# Changing a minibinder against a MutS_I domain-containing protein

The starting design is a helical minibinder of 83 residues, which rests mainly its first and fourth helices against a MutS_I domain-containing protein from Desulfonema magnum. All structures and binding effects here are computed, and only experiments could confirm them.

Target sequence: MLLTVPPFPVKLVTRYNELKQEAPDCVLLMQVGAFMQVMNDDARAVSEITGLKLQMFGDADDPVVLGGFPKSGMDKYVGRLVRAGRSVAIAPPG

Starting design: QSARETVAEIFFLLFAAFGDKALKKLRRYERKAYSAIEKNERKGDKKRERREVLSIFRELFRKLGLDDEDDQKATFDEFLSLQ

Predicted starting complex, target first:
């Protein structure tokens, strides 16, 4: 399931997908440095609940749906997700 | 991971957070970063390359309103740990 266009950041997408397999029923927020990343179906869910703007990345036939926000916004986004009945998994750096 | 891949990954994070409104600024700083990498690769000076790229991203983070020095350092250190 790797979508690559050099210098496409495939390592981040691969890491997200691997972590998602460990928490399939949660909205996964993956921390990278000072940012929280959310992808694909989880990104769509977060956008629908919170209004987070999404970006499309990768191949038109199999795009990565991407959302991100600075970690300083964590309480706002997690609070809204939990109030909407979603379980949230947070993957720390590294 | 090469310095160019590190630059691409940081731009991925910034694009995710800021979207099309920041794209012109992001592209300008991307060019600065790749130029610094090319210059310092010819010299074989990895320490200067790293220092210059970090300086470029610190300036970009400030312009985007991400002024927290610890957050800037954490972001850059995250990608250096991948190399």
């Amino acid at each position: 399931m790797l979508l690559t266009v050099p210098p496409f950041p495939v390592k981040l997408v691969t890491r997200y997908n691997e972590l998602k397999q460990e928490a399939p029923d949660c909205v996964l927020l993956m921390q990278v440095g000072a940012f929280m990343q959310v992808m694909n179906d989880d990104a769509r869910a977060v956008s629908e609940i919170t209004g987070l703007k999404l970006q499309m990345f990768g191949d038109a036939d199999d795009p990565v749906v991407l959302g991100g926000f600075p970690k300083s916004g964590m309480d706002k986004y997690v609070g809204r997700l939990v109030r909407a009945g979603r379980s949230v998994a947070i993957a720390p750096p590294g | 991971q090469s310095a160019r891949e590190t630059v691409a990954e940081i731009f991925f994070l910034l694009f995710a957070a800021f979207g099309d409104k920041a794209l012109k600024k992001l592209r300008r700083y991307e060019r600065k970063a790749y130029s610094a990498i090319e210059k310092n690769e010819r010299k074989g000076d990895k320490k200067r390359e790293r220092r210059e790229v970090l300086s470029i991203f610190r300036e970009l983070f400030r312009k985007l309103g991400l002024d927290d020095e610890d957050d800037q350092k954490a972001t850059f250190d995250e990608f250096l740990s991948l190399q």

On binder helix 1, Phe12 lies against the target's Pro9, Leu12, Phe57 and Leu66, while Leu13, Leu14 and Ala17 gather around target Phe35. Binder Ala16 makes a backbone hydrogen bond with target Gly68. Helix 4 supplies polar contacts: Asp71 and Glu78 form salt bridges with target Lys71 and Arg15, respectively, and Thr75 hydrogen-bonds to the backbone of target Ala34.

Each trial changes the template, meaning the best design so far, and is compared with it.

## Trial 1: L13W and F15T

Does the L13W, F15T variant still hold onto the target as well as before?

Prediction: No, it holds on less well. In the template, binder Leu13 fits against target Val32, Phe35 and Gln37, and binder Phe15 against target Gln55. The variant has no reliable placement. Tryptophan may crowd its site, or threonine may weaken helix 1. Neither change is kept.

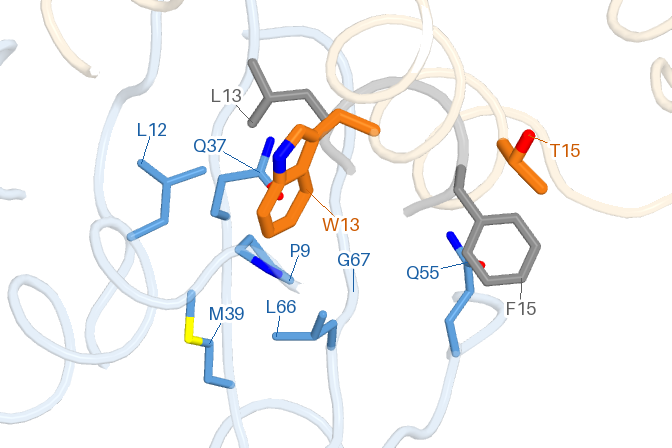
L13W and F15T near target Leu12, Gln37 and Gln55, with old side chains gray, new ones orange and target residues blue. Throughout, dashed lines are the polar contacts of just the one model drawn; some don't hold up in repeat predictions, and the text doesn't count them.

## Trial 2: F12D and A17D

In which direction does binding move with F12D and A17D?

Prediction: Sharply downward, so the template stays. Binder Phe12 and Ala17 both face nonpolar target residues, and the variant cannot be placed with confidence. Burying charged aspartates there, for instance against target Phe35, is probably costly.

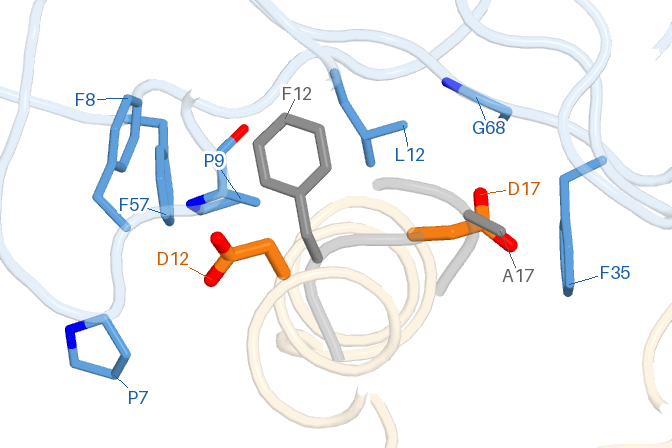
F12D and A17D, laid onto the earlier design's pose, near target Pro9, Leu12, Phe35 and Phe57.

## Trial 3: F15P and A74Y

Would F15P with A74Y be a gain or a loss for binding?

Prediction: A loss, and both are dropped. Binder Phe15 rests on target Gln55, while binder Ala74 only grazes target Gly33. No dependable bound structure emerges for the variant. Proline, which lacks a backbone hydrogen-bond donor, may disrupt helix 1, and tyrosine may be too large for its site.

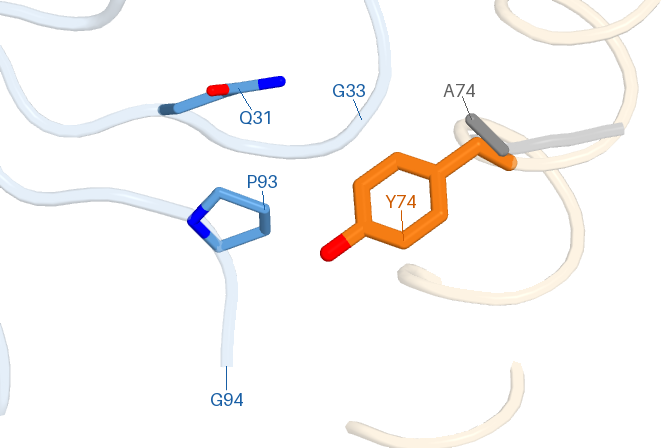
A74Y near target Gln31, Gly33, Pro93 and Gly94.

## Trial 4: A8V and A74S

What is the verdict on A8V with A74S?

Prediction: Beneficial, and both enter the template. Binder Val8 meets target Pro7 as alanine does, perhaps covering more of its nonpolar ring, and binder Ser74 still just brushes target Gly33. The salt bridge from binder Glu78 to target Arg15 disappears, so the contacts do not readily explain the gain.

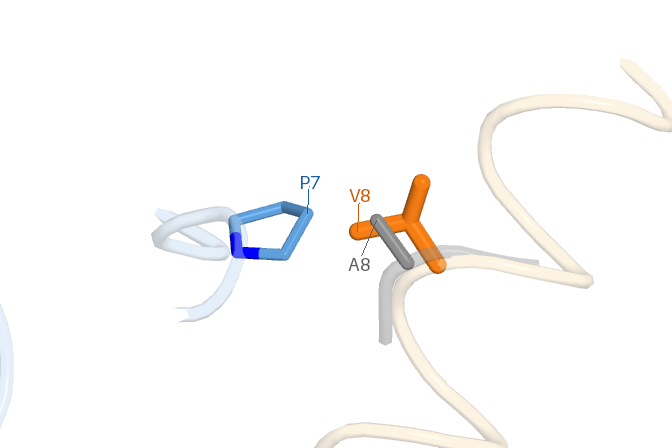
A8V beside target Pro7.

## Trial 5: F12W and L13F

Do F12W and L13F render the binder less effective?

Prediction: Yes, far less effective, and the template stands. Binder Phe12 and Leu13 already sit against the target, including its Phe57 and Phe35, respectively. With both enlarged, no convincing placement is found, which suggests that this face of helix 1 lacks room for the added bulk.

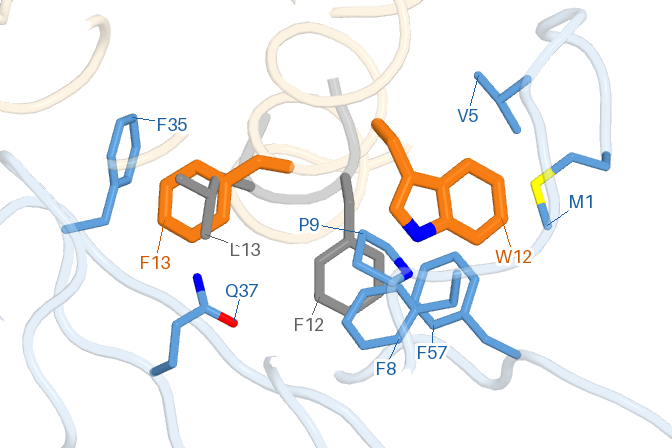
F12W and L13F near target Phe8, Pro9, Phe35 and Phe57.

## Trial 6: V8A and D20V

Does the V8A, D20V variant hold on as well as the template?

Prediction: No, less well, so it is set aside. Binder Ala8 still touches target Pro7. In a binder loop, Val20 skims target Gln55, where Asp20 has no lasting contact. Binder Glu78 regains target Arg15, but the smaller side chain at position 8, or an exposed nonpolar valine at 20, may cost more.

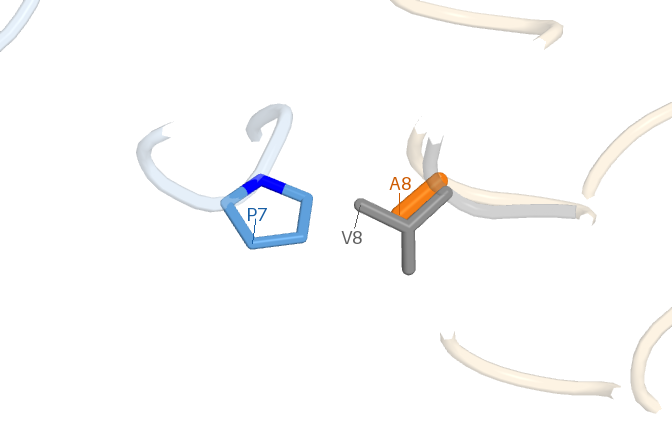
V8A beside target Pro7.

## Trial 7: F12N

Which way does binding move with F12N?

Prediction: Upward, and Asn12 joins the template. The binder gives up its ring's contacts with target Pro9, Leu12, Phe57 and Leu66 for a faint touch on Pro7. Binder Ala16 also leaves target Leu66, while binder Glu78 recovers its salt bridge to target Arg15. A smaller residue may let the helices settle better, so a side chain with extensive contacts can still be worth replacing.

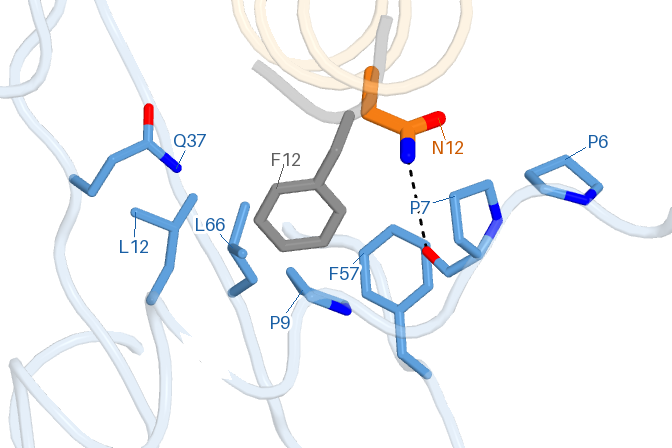
F12N near target Pro7, Pro9, Leu12, Phe57 and Leu66.

## Trial 8: N12S and Y34F

Would N12S with Y34F be a gain or a loss?

Prediction: A gain, and both are carried forward. Where binder Asn12 grazes target Pro7, Ser12 sits against target Phe8. Binder Leu13, Ala16 and Phe79 pick up target Phe8, Leu66 and Lys11, respectively. Binder position 34, on helix 2, has no stable target contact either way. The compact serine seems the likelier cause, though this trial cannot separate the changes.

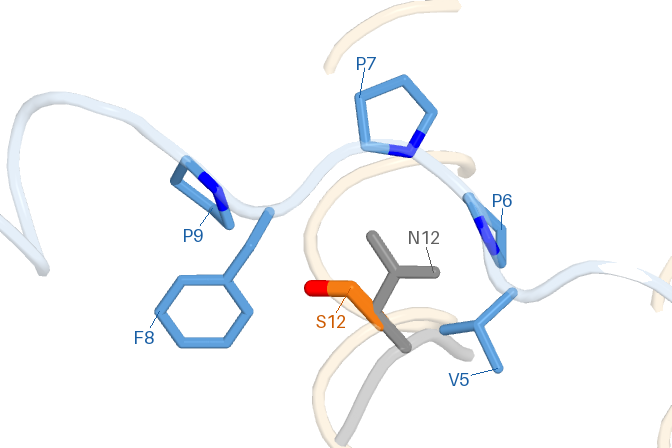
N12S near target Pro7, Phe8 and Pro9.

## Trial 9: S12N and S81R

What is the verdict on S12N with S81R?

Prediction: Strongly detrimental, so neither is kept. Binder Asn12 trades serine's contact with target Phe8 for a hydrogen bond to the backbone of target Pro7. Binder Leu13 loses target Phe8, and binder Phe79 loses target Lys11. Arg81, in the binder's tail, finds no steady partner, like the serine it replaces. The new hydrogen bond apparently cannot offset what the pair disturbs.

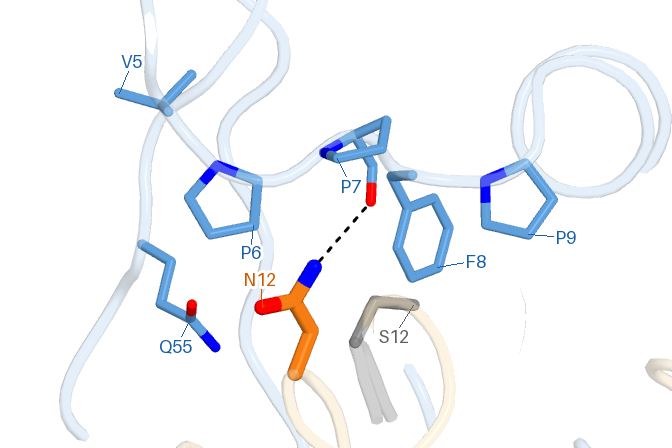
S12N near target Pro7, Phe8, Pro9 and Gln55.

## Trial 10: V8G and A16I

Do V8G and A16I make the binder less effective?

Prediction: No, more effective, and this becomes the template. Binder Ile16 keeps alanine's contact with target Leu66 and extends to target Phe8 and Gly67. Binder Gly8 largely releases target Pro7, and a backbone hydrogen bond between binder Phe15 and target Gln55 is lost. Isoleucine plausibly fills a nonpolar gap, although glycine may contribute by making room.

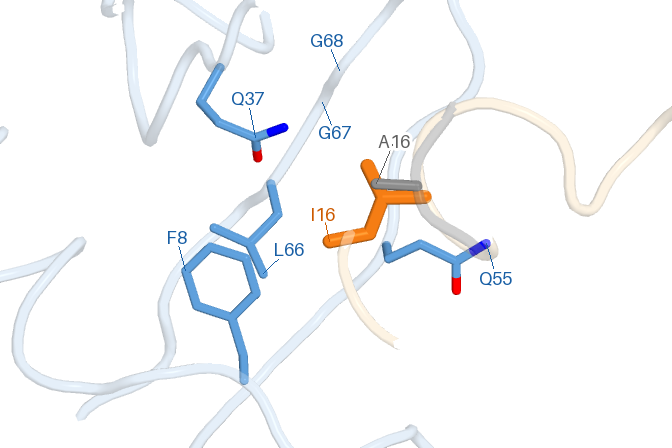
A16I near target Phe8, Leu66 and Gly67.

## Trial 11: E5N and E78D

Does the E5N, E78D variant keep its hold on the target?

Prediction: No, it holds on much less well and is discarded. Binder position 5 has no regular contact before or after. Binder Glu78 pairs with target Arg15, lies on Val32 and has a backbone hydrogen bond with Lys11, whereas Asp78 bonds to the backbone of target Gly33. Binder Phe79 also loses target Lys11. Aspartate preserves the charge but, being a carbon shorter, probably cannot reach the arginine.

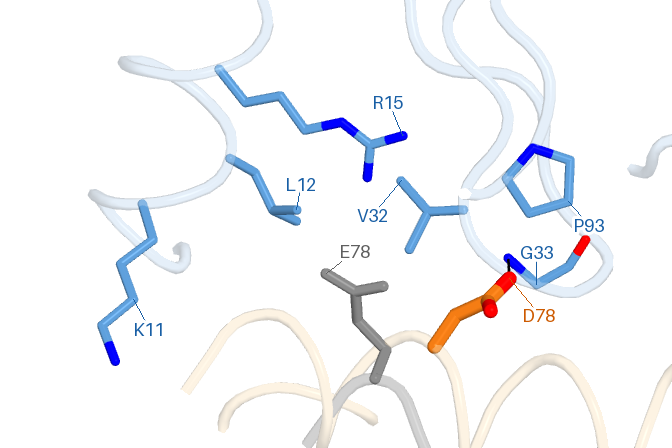
E78D near target Lys11, Arg15, Val32 and Gly33.

## Trial 12: S81R

In which direction does S81R alone move binding?

Prediction: Downward, so Ser81 stays. The serine has no settled contact, and arginine only brushes target Gly94. Elsewhere, binder Phe15 and Ile16 gain target Gln55 and binder Phe18 gains target Phe35, but binder Ser12, Ala17 and Glu78 lose target Phe8, Phe69 and Lys11, respectively. A long, charged residue at the edge seems able to rearrange the wider interface.

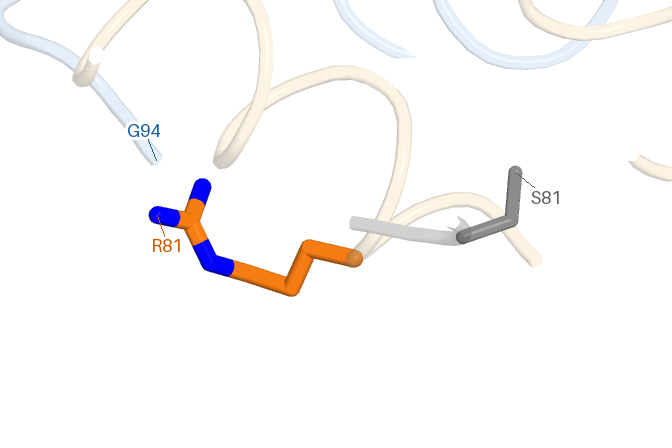
S81R beside target Gly94, with the old binder laid onto the new pose.

## Trial 13: S12N and E78D

Is S12N with E78D a gain or a loss?

Prediction: A large loss, leaving the template unchanged. Binder Asn12 touches target Pro6 and Pro9 and bonds to the Pro7 backbone, yet binder positions 12, 13 and 16 all lose target Phe8. Binder Asp78 again exchanges the salt bridge with target Arg15 for a bond to target Gly33. Either disruption could account for the result.

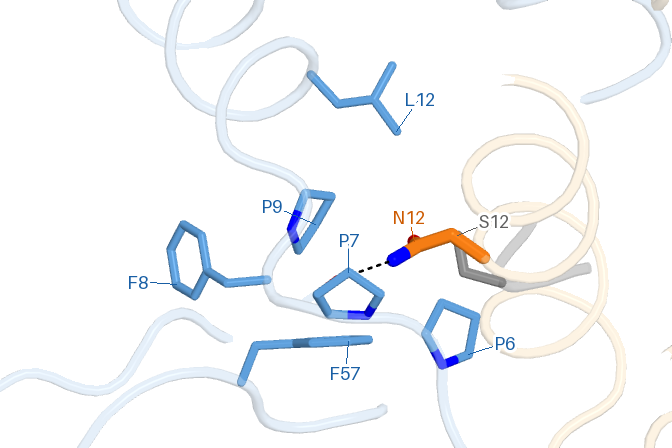
S12N near target Pro6, Pro7, Phe8 and Pro9.

## Trial 14: L66G and E78K

What is the verdict on L66G with E78K?

Prediction: Highly detrimental, and both are rejected. Glycine removes the binder loop's side chain that rests on target Phe35, while lysine puts a positive charge where glutamate pairs with target Arg15. Lost packing and charge repulsion are both plausible, but the variant's placement is too uncertain to tell.

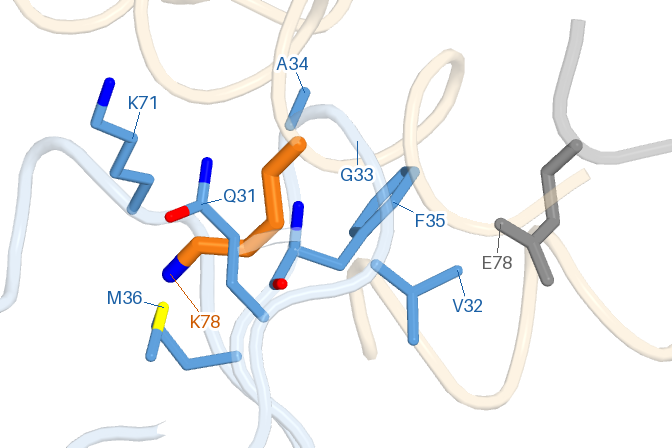
E78K, laid onto the earlier design's pose, near target Gln31, Val32 and Gly33.

## Trial 15: F79V

Does F79V render the binder less effective?

Prediction: Yes, less effective, so Phe79 remains. Its ring extends from binder helix 4 to target Pro9 and Lys11, while valine scarcely reaches target Val32. Despite some new contacts elsewhere, binder Glu9 loses target Pro9, and binder Ser12 and Leu13 lose target Phe8. The ring may help hold this stretch of the target against helix 1.

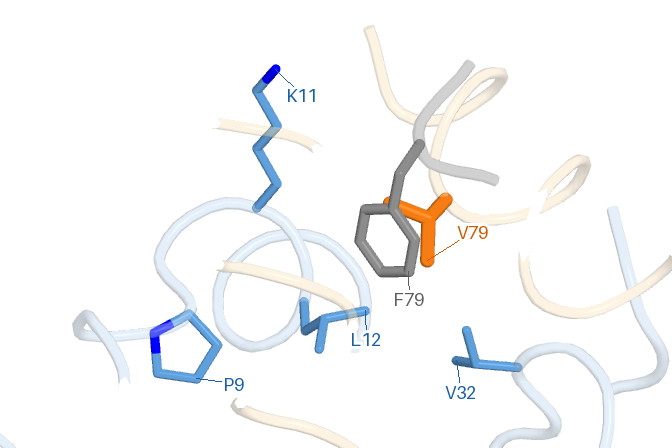
F79V near target Pro9, Lys11, Leu12 and Val32.

## Trial 16: E78D and S81R

Does the E78D, S81R variant hold on as well as before?

Prediction: No, far less well, and it is not adopted. Binder Asp78 once more meets target Gly33 instead of Arg15, and binder Arg81 makes no lasting contact. The binder shifts, gaining a hydrogen bond from its Gln1 to target Lys11 but losing helix 1 contacts with target Phe8 and Pro9. Since the drop exceeds that for S81R alone, the shorter acid probably adds its own penalty.

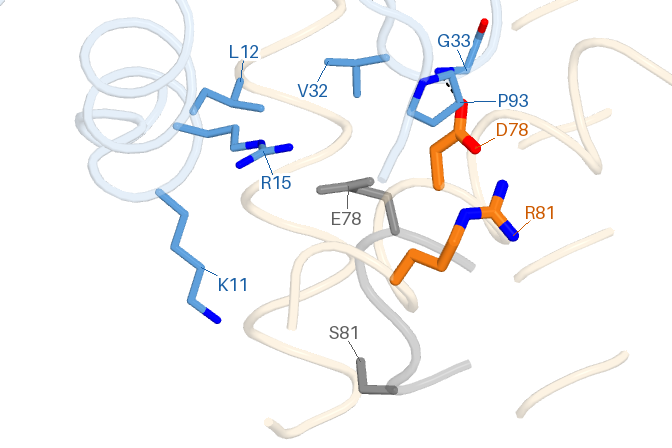
E78D and S81R near target Lys11, Arg15, Gly33 and Pro93.

## Trial 17: D71S and F79Y

Which way does binding go with D71S and F79Y?

Prediction: Steeply downward, so the template is retained. Binder Ser71 loses aspartate's salt bridge to target Lys71 and hardly meets target Ala34. Binder Tyr79 keeps none of phenylalanine's contacts. The binder shifts, and its Glu78 parts from target Lys11 and Arg15. The missing charge, a poorly accommodated tyrosine hydroxyl, or both may unseat helix 4.

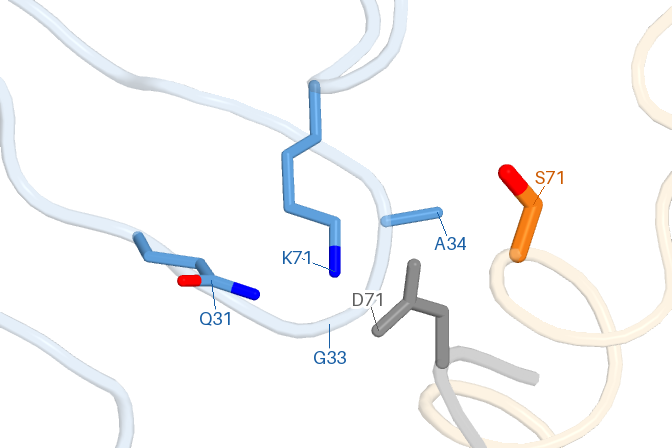
D71S near target Ala34 and Lys71.

## What does this target want from a binder?

The best design is the template from trial 10. It carries A8G, F12S, A16I, Y34F and A74S, has a confidently modelled interface and is predicted to bind far better than the start.

Final design: QSARETVGEIFSLLFIAFGDKALKKLRRYERKAFSAIEKNERKGDKKRERREVLSIFRELFRKLGLDDEDDQKSTFDEFLSLQ

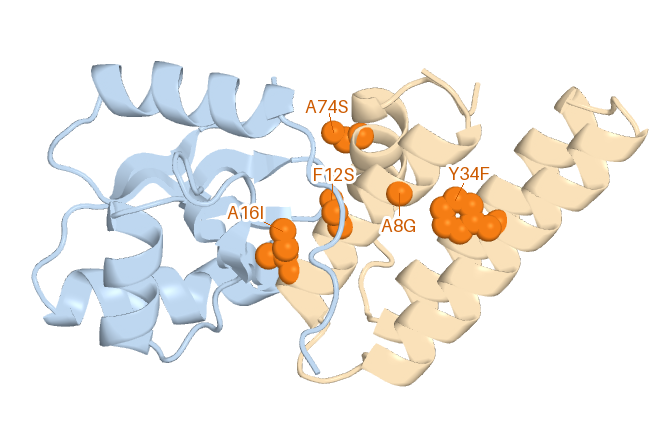
The final complex, with the target pale blue, the binder pale orange and side chains that differ from the start as orange spheres.

On helix 1, the predictions favor a nonpolar face fitted around target Phe8 and Phe35. Binder Leu13 spans both rings, Ile16 meets the first, and Leu14 and Ala17 meet the second, supported by binder Phe61 and Leu66. Binder position 12 does best with a small, uncharged serine, although both Ser12 and Ile16 arrive alongside other changes.

On helix 4, they favor the length and negative charge of Glu78 opposite target Arg15, and the ring of Phe79 against target Pro9 and Lys11. Binder Asp71 and Thr75 complete the polar contacts, with target Lys71 and Ala34, though neither is tested alone.

The predictions argue directly against valine at binder position 79 and arginine at 81. Paired changes also suggest avoiding extra aromatic bulk at 12 and 13, buried acids or proline in helix 1, a shortened or reversed charge at 78, and loss of the acid at 71.